# Reading an antibody interface on a RelE/ParE family toxin

The target is a RelE/ParE family toxin from a type II toxin-antitoxin system of Enterobacterales. Its site spans helices, strands and loops, mixing nonpolar surface with acidic and basic patches.

Target sequence: MFLVIRISWEEIAQTDREQIYLYFFERAGLLLADTMDTKFSEMAELLKVSPYAGIKARNSPDERYRKLVVPHFPFIMLYRYDEDIENIKILRILHISLSPSACEGLFLYIDVVTVWTFLF

Starting antibody Fv: VH: EVQLVQSGAEVKKPGSSVKVSCKASGGIFNKYSFSWVRQAPGQGLEWMGAIIPKYDTANYAQKFQGRVTITADESTSTAYMELSSLRSEDTAVYYCARSRAYQPYLEYWGQGTLVTVSS VL: NFMLTQPHSVSESPGKTVTISCTRSSGDTGQLIVQWYQQRPGSAPTTVIYENDDRPSGVPDRFSGSIDSSSNSASLTISGLKTEDEADYYCQSKDYSTLNIVFGGGTKLTVL

In silico complex, binder last:
């Protein structure tokens, strides 16, 4: 058992979770909202044993920044793996339609309408 | 300057065991994972398992669970693979390979060790 | 573990382009991340592509890799084929449900 990698969430990443949950709860109901939020938590737990399960985030400050596609949902989890201190920080949960080259904009461009359109 | 130097070829009888060594140089031994991969004559590559020496933790392919033991000795910068209850189908070249811990990318490979199992 | 399926052999003439496929078996296995290894007869494998499309230092840029998520597959493309490219090629990925490394069956490239 690999016990050493710690995981934490940036405040804005927790806000992303809450906004996604609320959006899908209001439009598609409790089951879908719970399923997606559970999947985000499961993917975060995966990173504790597989920090390289995501791919390098292009146009990021350095190679510590990676993105993990959430299976069956149109979201990515942007995270940073600090190998030297064995720490993972979840930075954002973003809609997959956002351009990888627009990393600065990823934090501002989760469009509730766009997410709705992809799901429905 | 990264080198993985493996022990020499071995001839074994069915039912015996073999232990292959892999001495690593270049870098800090405990920052890496060491995989063992075998290749039977004319066949493809088959992953057997890996160890992260810092945590003394090995993970094995299901096919080899119970027959393979992978260990490491930090003081000598050497990884080991021991395969027991040898059968003729275990005749293969056995490679060690190094990656950064948790990385799936097998960046450096040893020269291979031929193990022949015959009666 | 999932399986990775490669063609048994491919061939092409010097100067031409060849593509070797690697298809992952179905299942909820997450993002496909593939490495490619070249193995010449009598030698240990060496890496030609890692993390889908990155080349190690010293690997010519005529080697390229790609992913097609819709078909759950990866491809190694070698342009400007040279006779020295004749080798066996293996794709490899990791099954994150078991933490096992998985190899494809290998592809023999013949340069005619």

HC and LC mark the antibody's heavy and light chain residues, numbered sequentially along each chain. Structures and outcomes are computed rather than measured, reflecting how a model rates each variant's interface. Each step is compared with the parent, the best design so far.

## 1. HC I28T

HC I28T in CDR-H1 is predicted to be tolerated, with no real gain, so the parent stays. Neither side chain makes lasting contact with the target, which probably explains why a smaller, more polar residue changes so little.

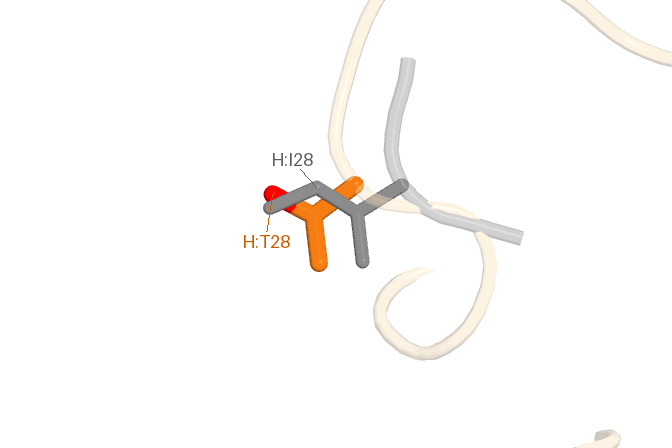
HC I28T has no target residue close enough to draw (old side chains are gray, new ones orange and target residues, where present, blue). Only one of the repeated predictions is pictured each time, with dashes for its possible hydrogen bonds; the description keeps to bonds found in a majority of the models.

## 2. HC I52W, Y102F and Q103F

With HC I52W, Y102F and Q103F, predicted affinity falls sharply. In the parent's CDR-H3, HC Tyr102 rests against target Ile5, Pro51 and Tyr52, and HC Gln103 also meets that tyrosine. HC Ile52 in CDR-H2 has no stable contact. The model cannot place the variant reliably, so the added aromatic bulk is only a suspect.

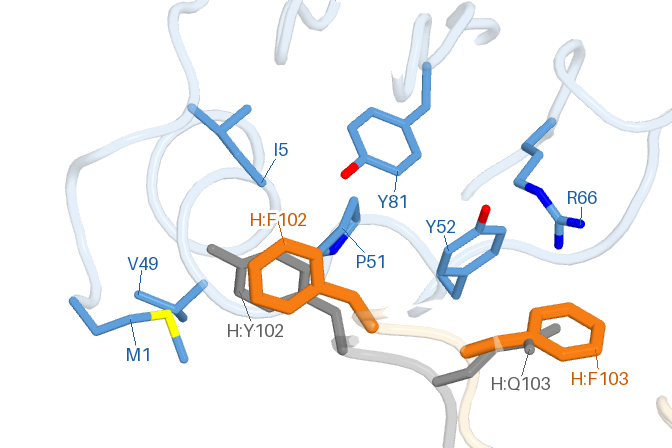
HC Y102F and Q103F are shown with target Ile5, Pro51 and Tyr52.

## 3. LC T29I and D54E

LC T29I with D54E is far less likely to bind, by the model. LC Thr29 in CDR-L1 has no consistent partner, while LC Asp54 in CDR-L2 forms a salt bridge with target Lys56. The longer glutamate might misplace that charge, but the variant's binding geometry is uncertain and neither substitution is tested alone.

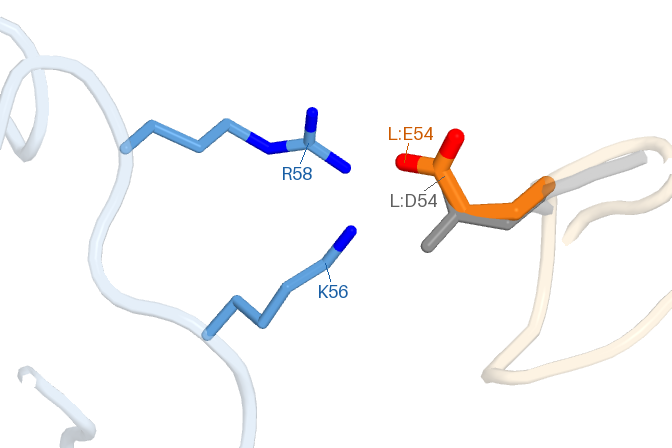
LC D54E is overlaid on the parent's pose beside target Lys56 and Arg58.

## 4. HC Q103L, LC D54E and LC Y96L

Combining HC Q103L with LC D54E and Y96L is predicted to be very damaging. All three positions touch the target in the parent, including LC Tyr96 in CDR-L3, which lies against target Ser50 and Ala53. No dependable complex emerges. LC D54E now appears in two large losses, which is suggestive without proving it responsible.

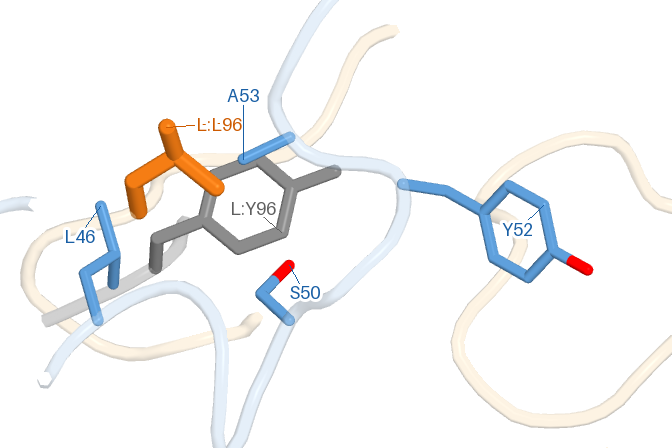
LC Y96L appears with target Leu46, Ser50, Tyr52 and Ala53.

## 5. HC R100N and LC E51D

HC R100N and LC E51D make the modelled interaction much weaker. Both parent residues form salt bridges: HC Arg100 in CDR-H3 with target Glu83, and LC Glu51 in CDR-L2 with target Arg66. Asparagine removes one charge and aspartate shortens the other's reach. Both bridges may suffer, though the resulting pose is too uncertain to tell.

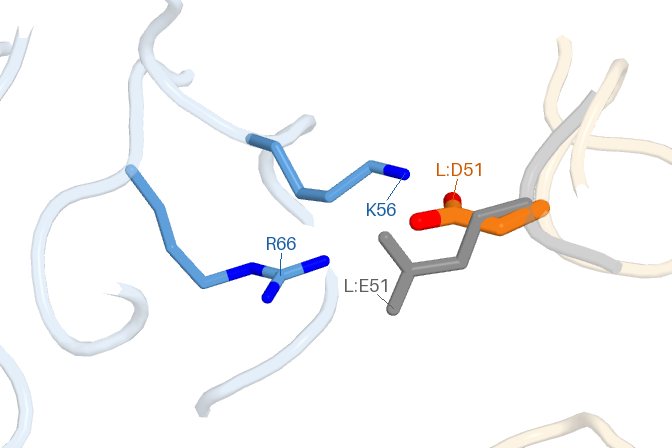
LC E51D is shown with target Lys56 and Arg66.

## 6. HC Y55H, LC E51K and LC Y96F

HC Y55H together with LC E51K and Y96F is expected to hurt badly. The parent's HC Tyr55 in CDR-H2 touches target Val4 and hydrogen-bonds to Glu86. LC Y96F removes a hydroxyl, and LC E51K puts a positive charge where target Arg66 had an acidic partner. Repulsion is plausible, but there is no trustworthy structure to check.

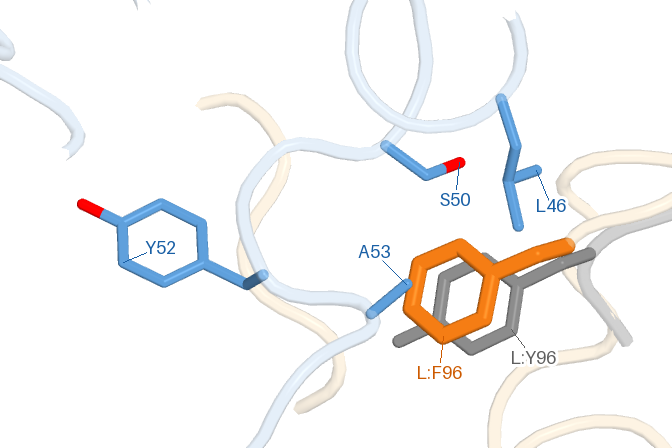
LC Y96F is overlaid on the parent's pose near target Ser50 and Ala53.

## 7. HC Q103N

HC Q103N is predicted to be advantageous and becomes the parent. Asparagine keeps the amide on a shorter side chain and still sits against target Tyr52. Elsewhere, HC Tyr55 shifts from target Val4 to Leu3. The shorter residue may fit more comfortably, although the contacts do not clearly explain the gain.

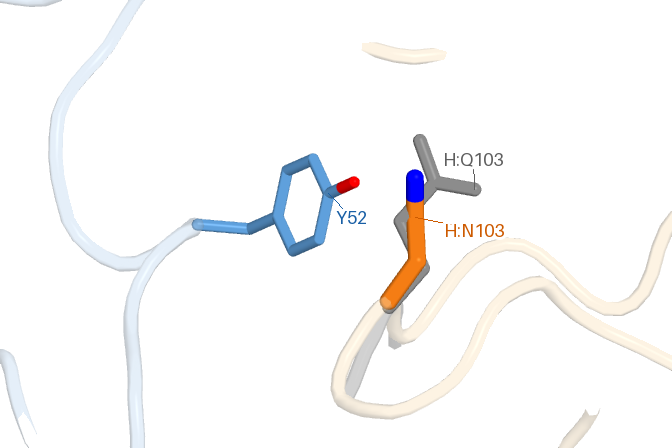
HC Q103N is shown beside target Tyr52.

## 8. LC I33L

LC I33L in CDR-L1 lowers predicted affinity and is dropped. Isoleucine contacts target Ile55, while leucine reaches both Ile55 and Ala53, so lost contact is not the explanation. The two are equal in size, which suggests that isoleucine's branching near the backbone suits this position better.

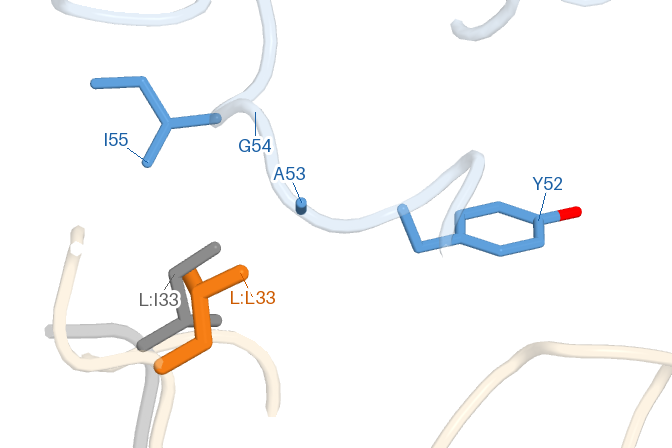
LC I33L appears with target Tyr52, Ala53, Gly54 and Ile55.

## 9. HC Y102R and LC N52F

With HC Y102R and LC N52F, the modelled interaction gets weaker, and the parent stands. The arginine keeps tyrosine's contacts with target Ile5, Pro51 and Tyr52, loses Val49, hydrogen-bonds to the Leu3 backbone and pairs with Glu86. In CDR-L2, LC Phe52 lies against target Ile55, which asparagine only grazed.

However, HC Lys54 loses its own salt bridge to target Glu86. The arginine may simply displace an existing partner while bringing charge onto a largely nonpolar patch, though the phenylalanine could also contribute.

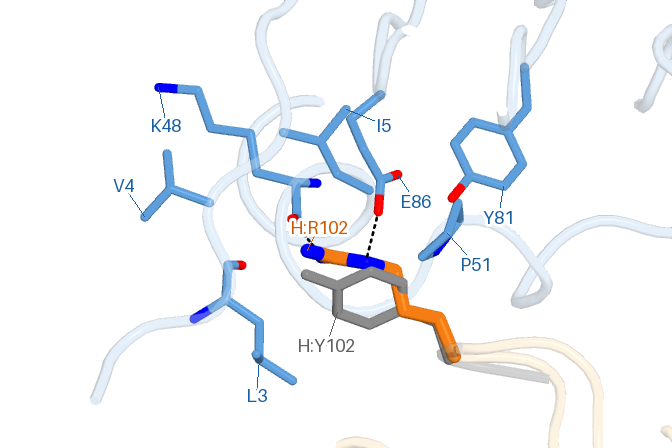
HC Y102R is shown with target Leu3, Ile5, Pro51 and Glu86.

## 10. HC Y55F and N103Q

HC Y55F plus N103Q is predicted to be strongly damaging. HC Phe55 touches target Leu3 and Glu86 but lacks the hydroxyl that hydrogen-bonded to the glutamate. HC Gln103 still meets target Tyr52, yet undoes step 7. The reversion probably accounts for part of the loss, and the missing hydrogen bond may deepen it.

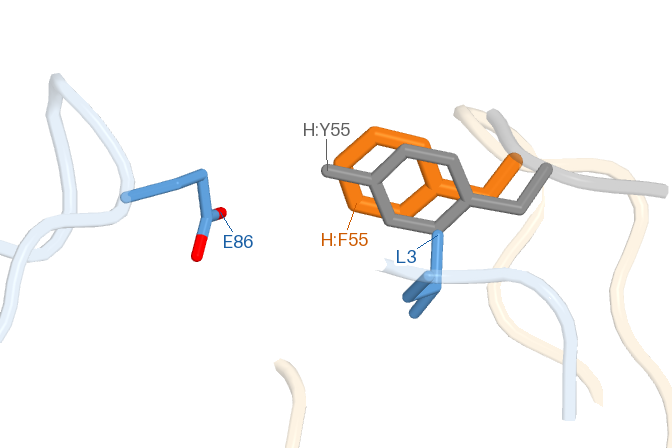
HC Y55F appears beside target Leu3 and Glu86.

## 11. LC T29D and G30L

With LC T29D and G30L, predicted affinity rises, and both are carried forward. Neither CDR-L1 position engaged the target consistently before. Now LC Asp29 contacts target Pro71 and His72, hydrogen-bonding to the histidine, while LC Leu30 covers target Leu46 and Pro71. The pair seems to widen the interface, with leucine supplying nonpolar surface that glycine lacks.

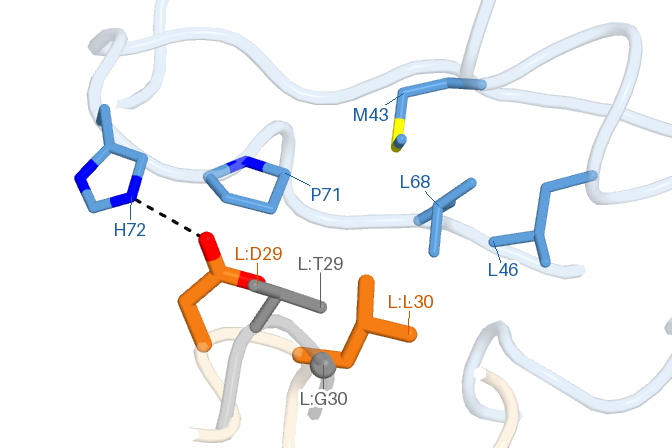
LC T29D and G30L are shown with target Leu46, Pro71 and His72.

## 12. HC N103Y, LC D29Y and LC I101P

HC N103Y with LC D29Y and I101P leaves predicted affinity about level, so none is kept. HC Tyr103 maintains contact with target Tyr52, and LC position 101 in CDR-L3 remains uninvolved. LC Tyr29 gives up aspartate's contacts, but LC Asp28 takes over at target His72 and LC Gln31 bonds to the backbone of target Val69. These gains may offset losses, including the salt bridge from HC Lys31 to target Asp84.

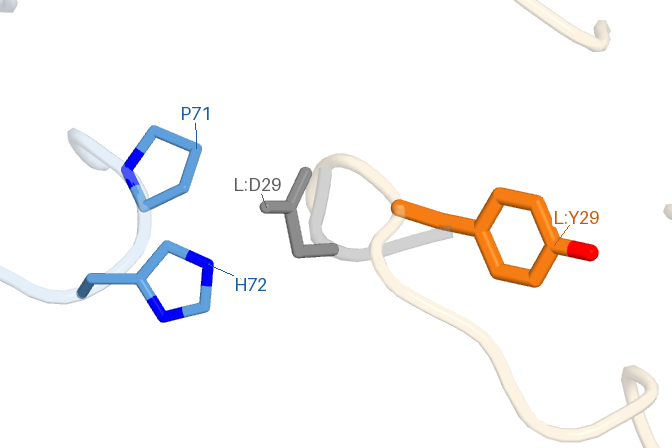
LC D29Y appears with target Pro71 and His72.

## 13. HC T57V, LC D29N and LC L30G

The variant with HC T57V, LC D29N and LC L30G is less likely to bind, by the model. HC Val57 in CDR-H2 merely brushes target Phe2, and both LC positions disengage. LC Asp28 again picks up target His72, but leucine's contacts with target Leu46 and Pro71 are gone. Since step 12 tolerates losing LC Asp29, the missing leucine is the likelier cause.

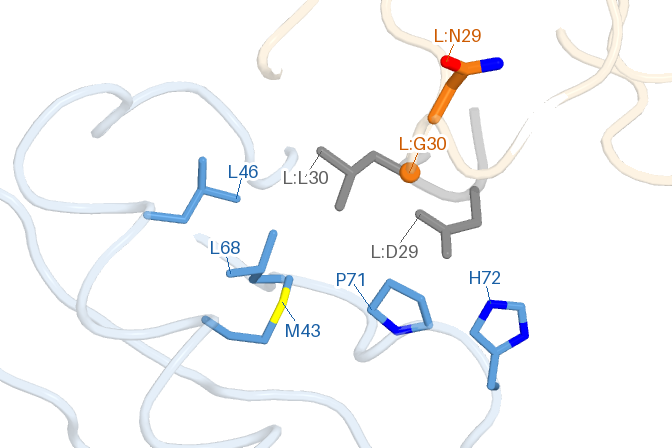
LC D29N and L30G are shown with target Leu46, Pro71 and His72.

## 14. HC Y55H, LC K94E and LC L99N

HC Y55H with LC K94E and L99N is expected to help, and this variant becomes the parent. HC His55 preserves the hydrogen bond to target Glu86, unlike phenylalanine, and rests against Val4. In CDR-L3, LC Asn99 replaces leucine's glancing contacts with a hydrogen bond to target Ser50, which LC Glu94 also just reaches.

The new bond may contribute, but the three effects cannot be separated. HC Y55H also appears in step 6, so that loss more plausibly involves the LC substitutions.

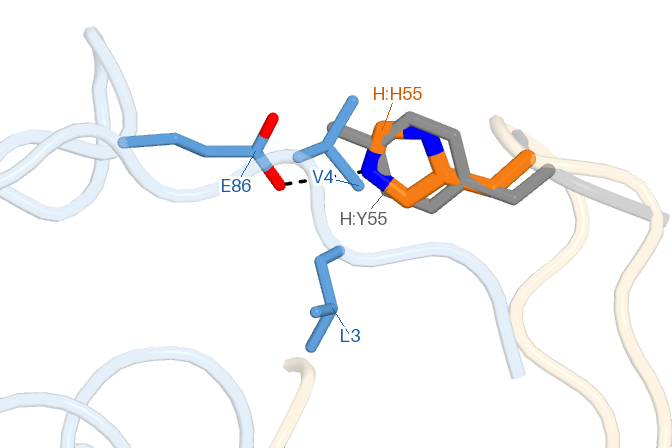
HC Y55H appears with target Leu3, Val4 and Glu86.

## 15. HC N103R

HC N103R is predicted to be tolerated without benefit, so asparagine stays. Arginine still lies against target Tyr52 but brings its positive charge near Arg66. Any repulsion appears small or balanced by adjustments elsewhere, such as added contact between HC Lys54 and target Glu86.

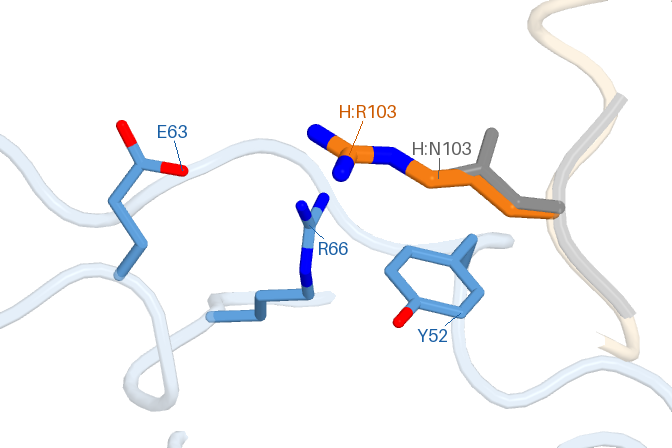
HC N103R is shown with target Tyr52, Glu63 and Arg66.

## 16. HC T57L, HC Y102F and LC N99H

With HC T57L, HC Y102F and LC N99H, the modelled interaction hardly changes, and the parent is retained. HC Leu57, like threonine, only skims target Phe2. HC Phe102 keeps tyrosine's contacts and adds target Val4, suggesting that the ring matters more than the hydroxyl and that Y102F alone is unlikely to explain step 2. LC His99 preserves the bond to target Ser50 and also contacts Met1 and Val49.

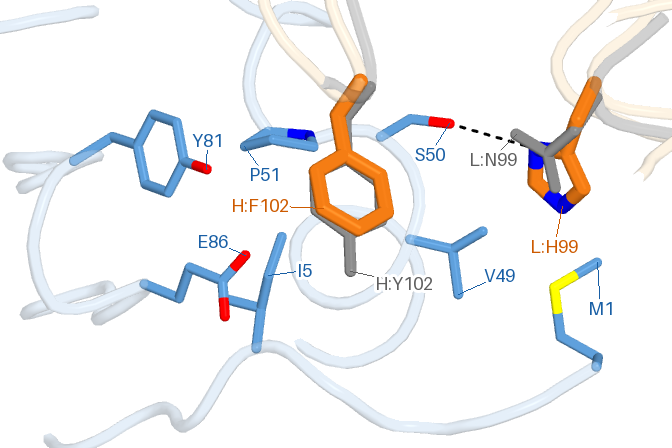
HC Y102F and LC N99H appear with target Met1, Ile5, Val49, Ser50 and Pro51.

## What the predictions favor

The best design comes from step 14 and is far more likely to bind than the start, by the model. It carries HC Y55H and Q103N with LC T29D, G30L, K94E and L99N.

Final design: VH: EVQLVQSGAEVKKPGSSVKVSCKASGGIFNKYSFSWVRQAPGQGLEWMGAIIPKHDTANYAQKFQGRVTITADESTSTAYMELSSLRSEDTAVYYCARSRAYNPYLEYWGQGTLVTVSS VL: NFMLTQPHSVSESPGKTVTISCTRSSGDDLQLIVQWYQQRPGSAPTTVIYENDDRPSGVPDRFSGSIDSSSNSASLTISGLKTEDEADYYCQSEDYSTNNIVFGGGTKLTVL

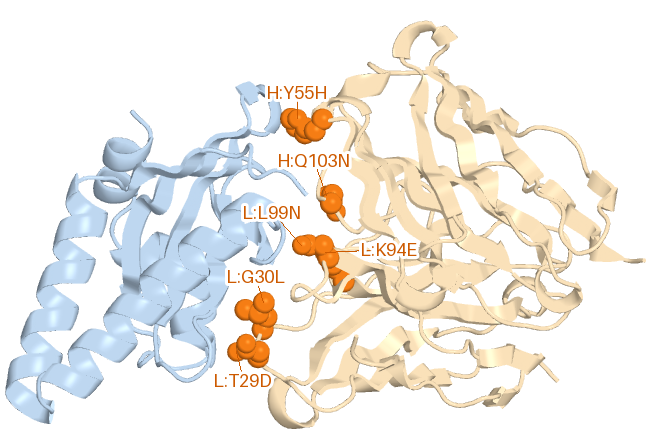
The final complex shows the target in pale blue and the antibody in pale orange, with substituted side chains as orange spheres.

On the target's uncharged surface, the predictions favor an aromatic ring at HC 102 against Ile5, Pro51 and Tyr52, leucine at LC 30 against Leu46 and Pro71, and isoleucine at LC 33 against Ile55. LC Tyr96 is worth retaining, though it is never changed alone. Asparagine beats glutamine at HC 103, where arginine and, in combination, tyrosine are tolerated.

They also favor hydrogen-bonding side chains at HC 55 for target Glu86 and at LC 99 for target Ser50. HC Lys31, Lys54 and Arg100 complement target Asp84, Glu86 and Glu83, while LC Glu51 and Asp54 pair with target Arg66 and Lys56.

The predictions argue against altering the charge or reach of these salt bridges, although that evidence comes from combined substitutions. They also discourage competing with HC Lys54 for its partner, removing the hydrogen bond at HC 55 or stripping the side chain from LC 30. Extra contacts alone do not reliably raise predicted affinity.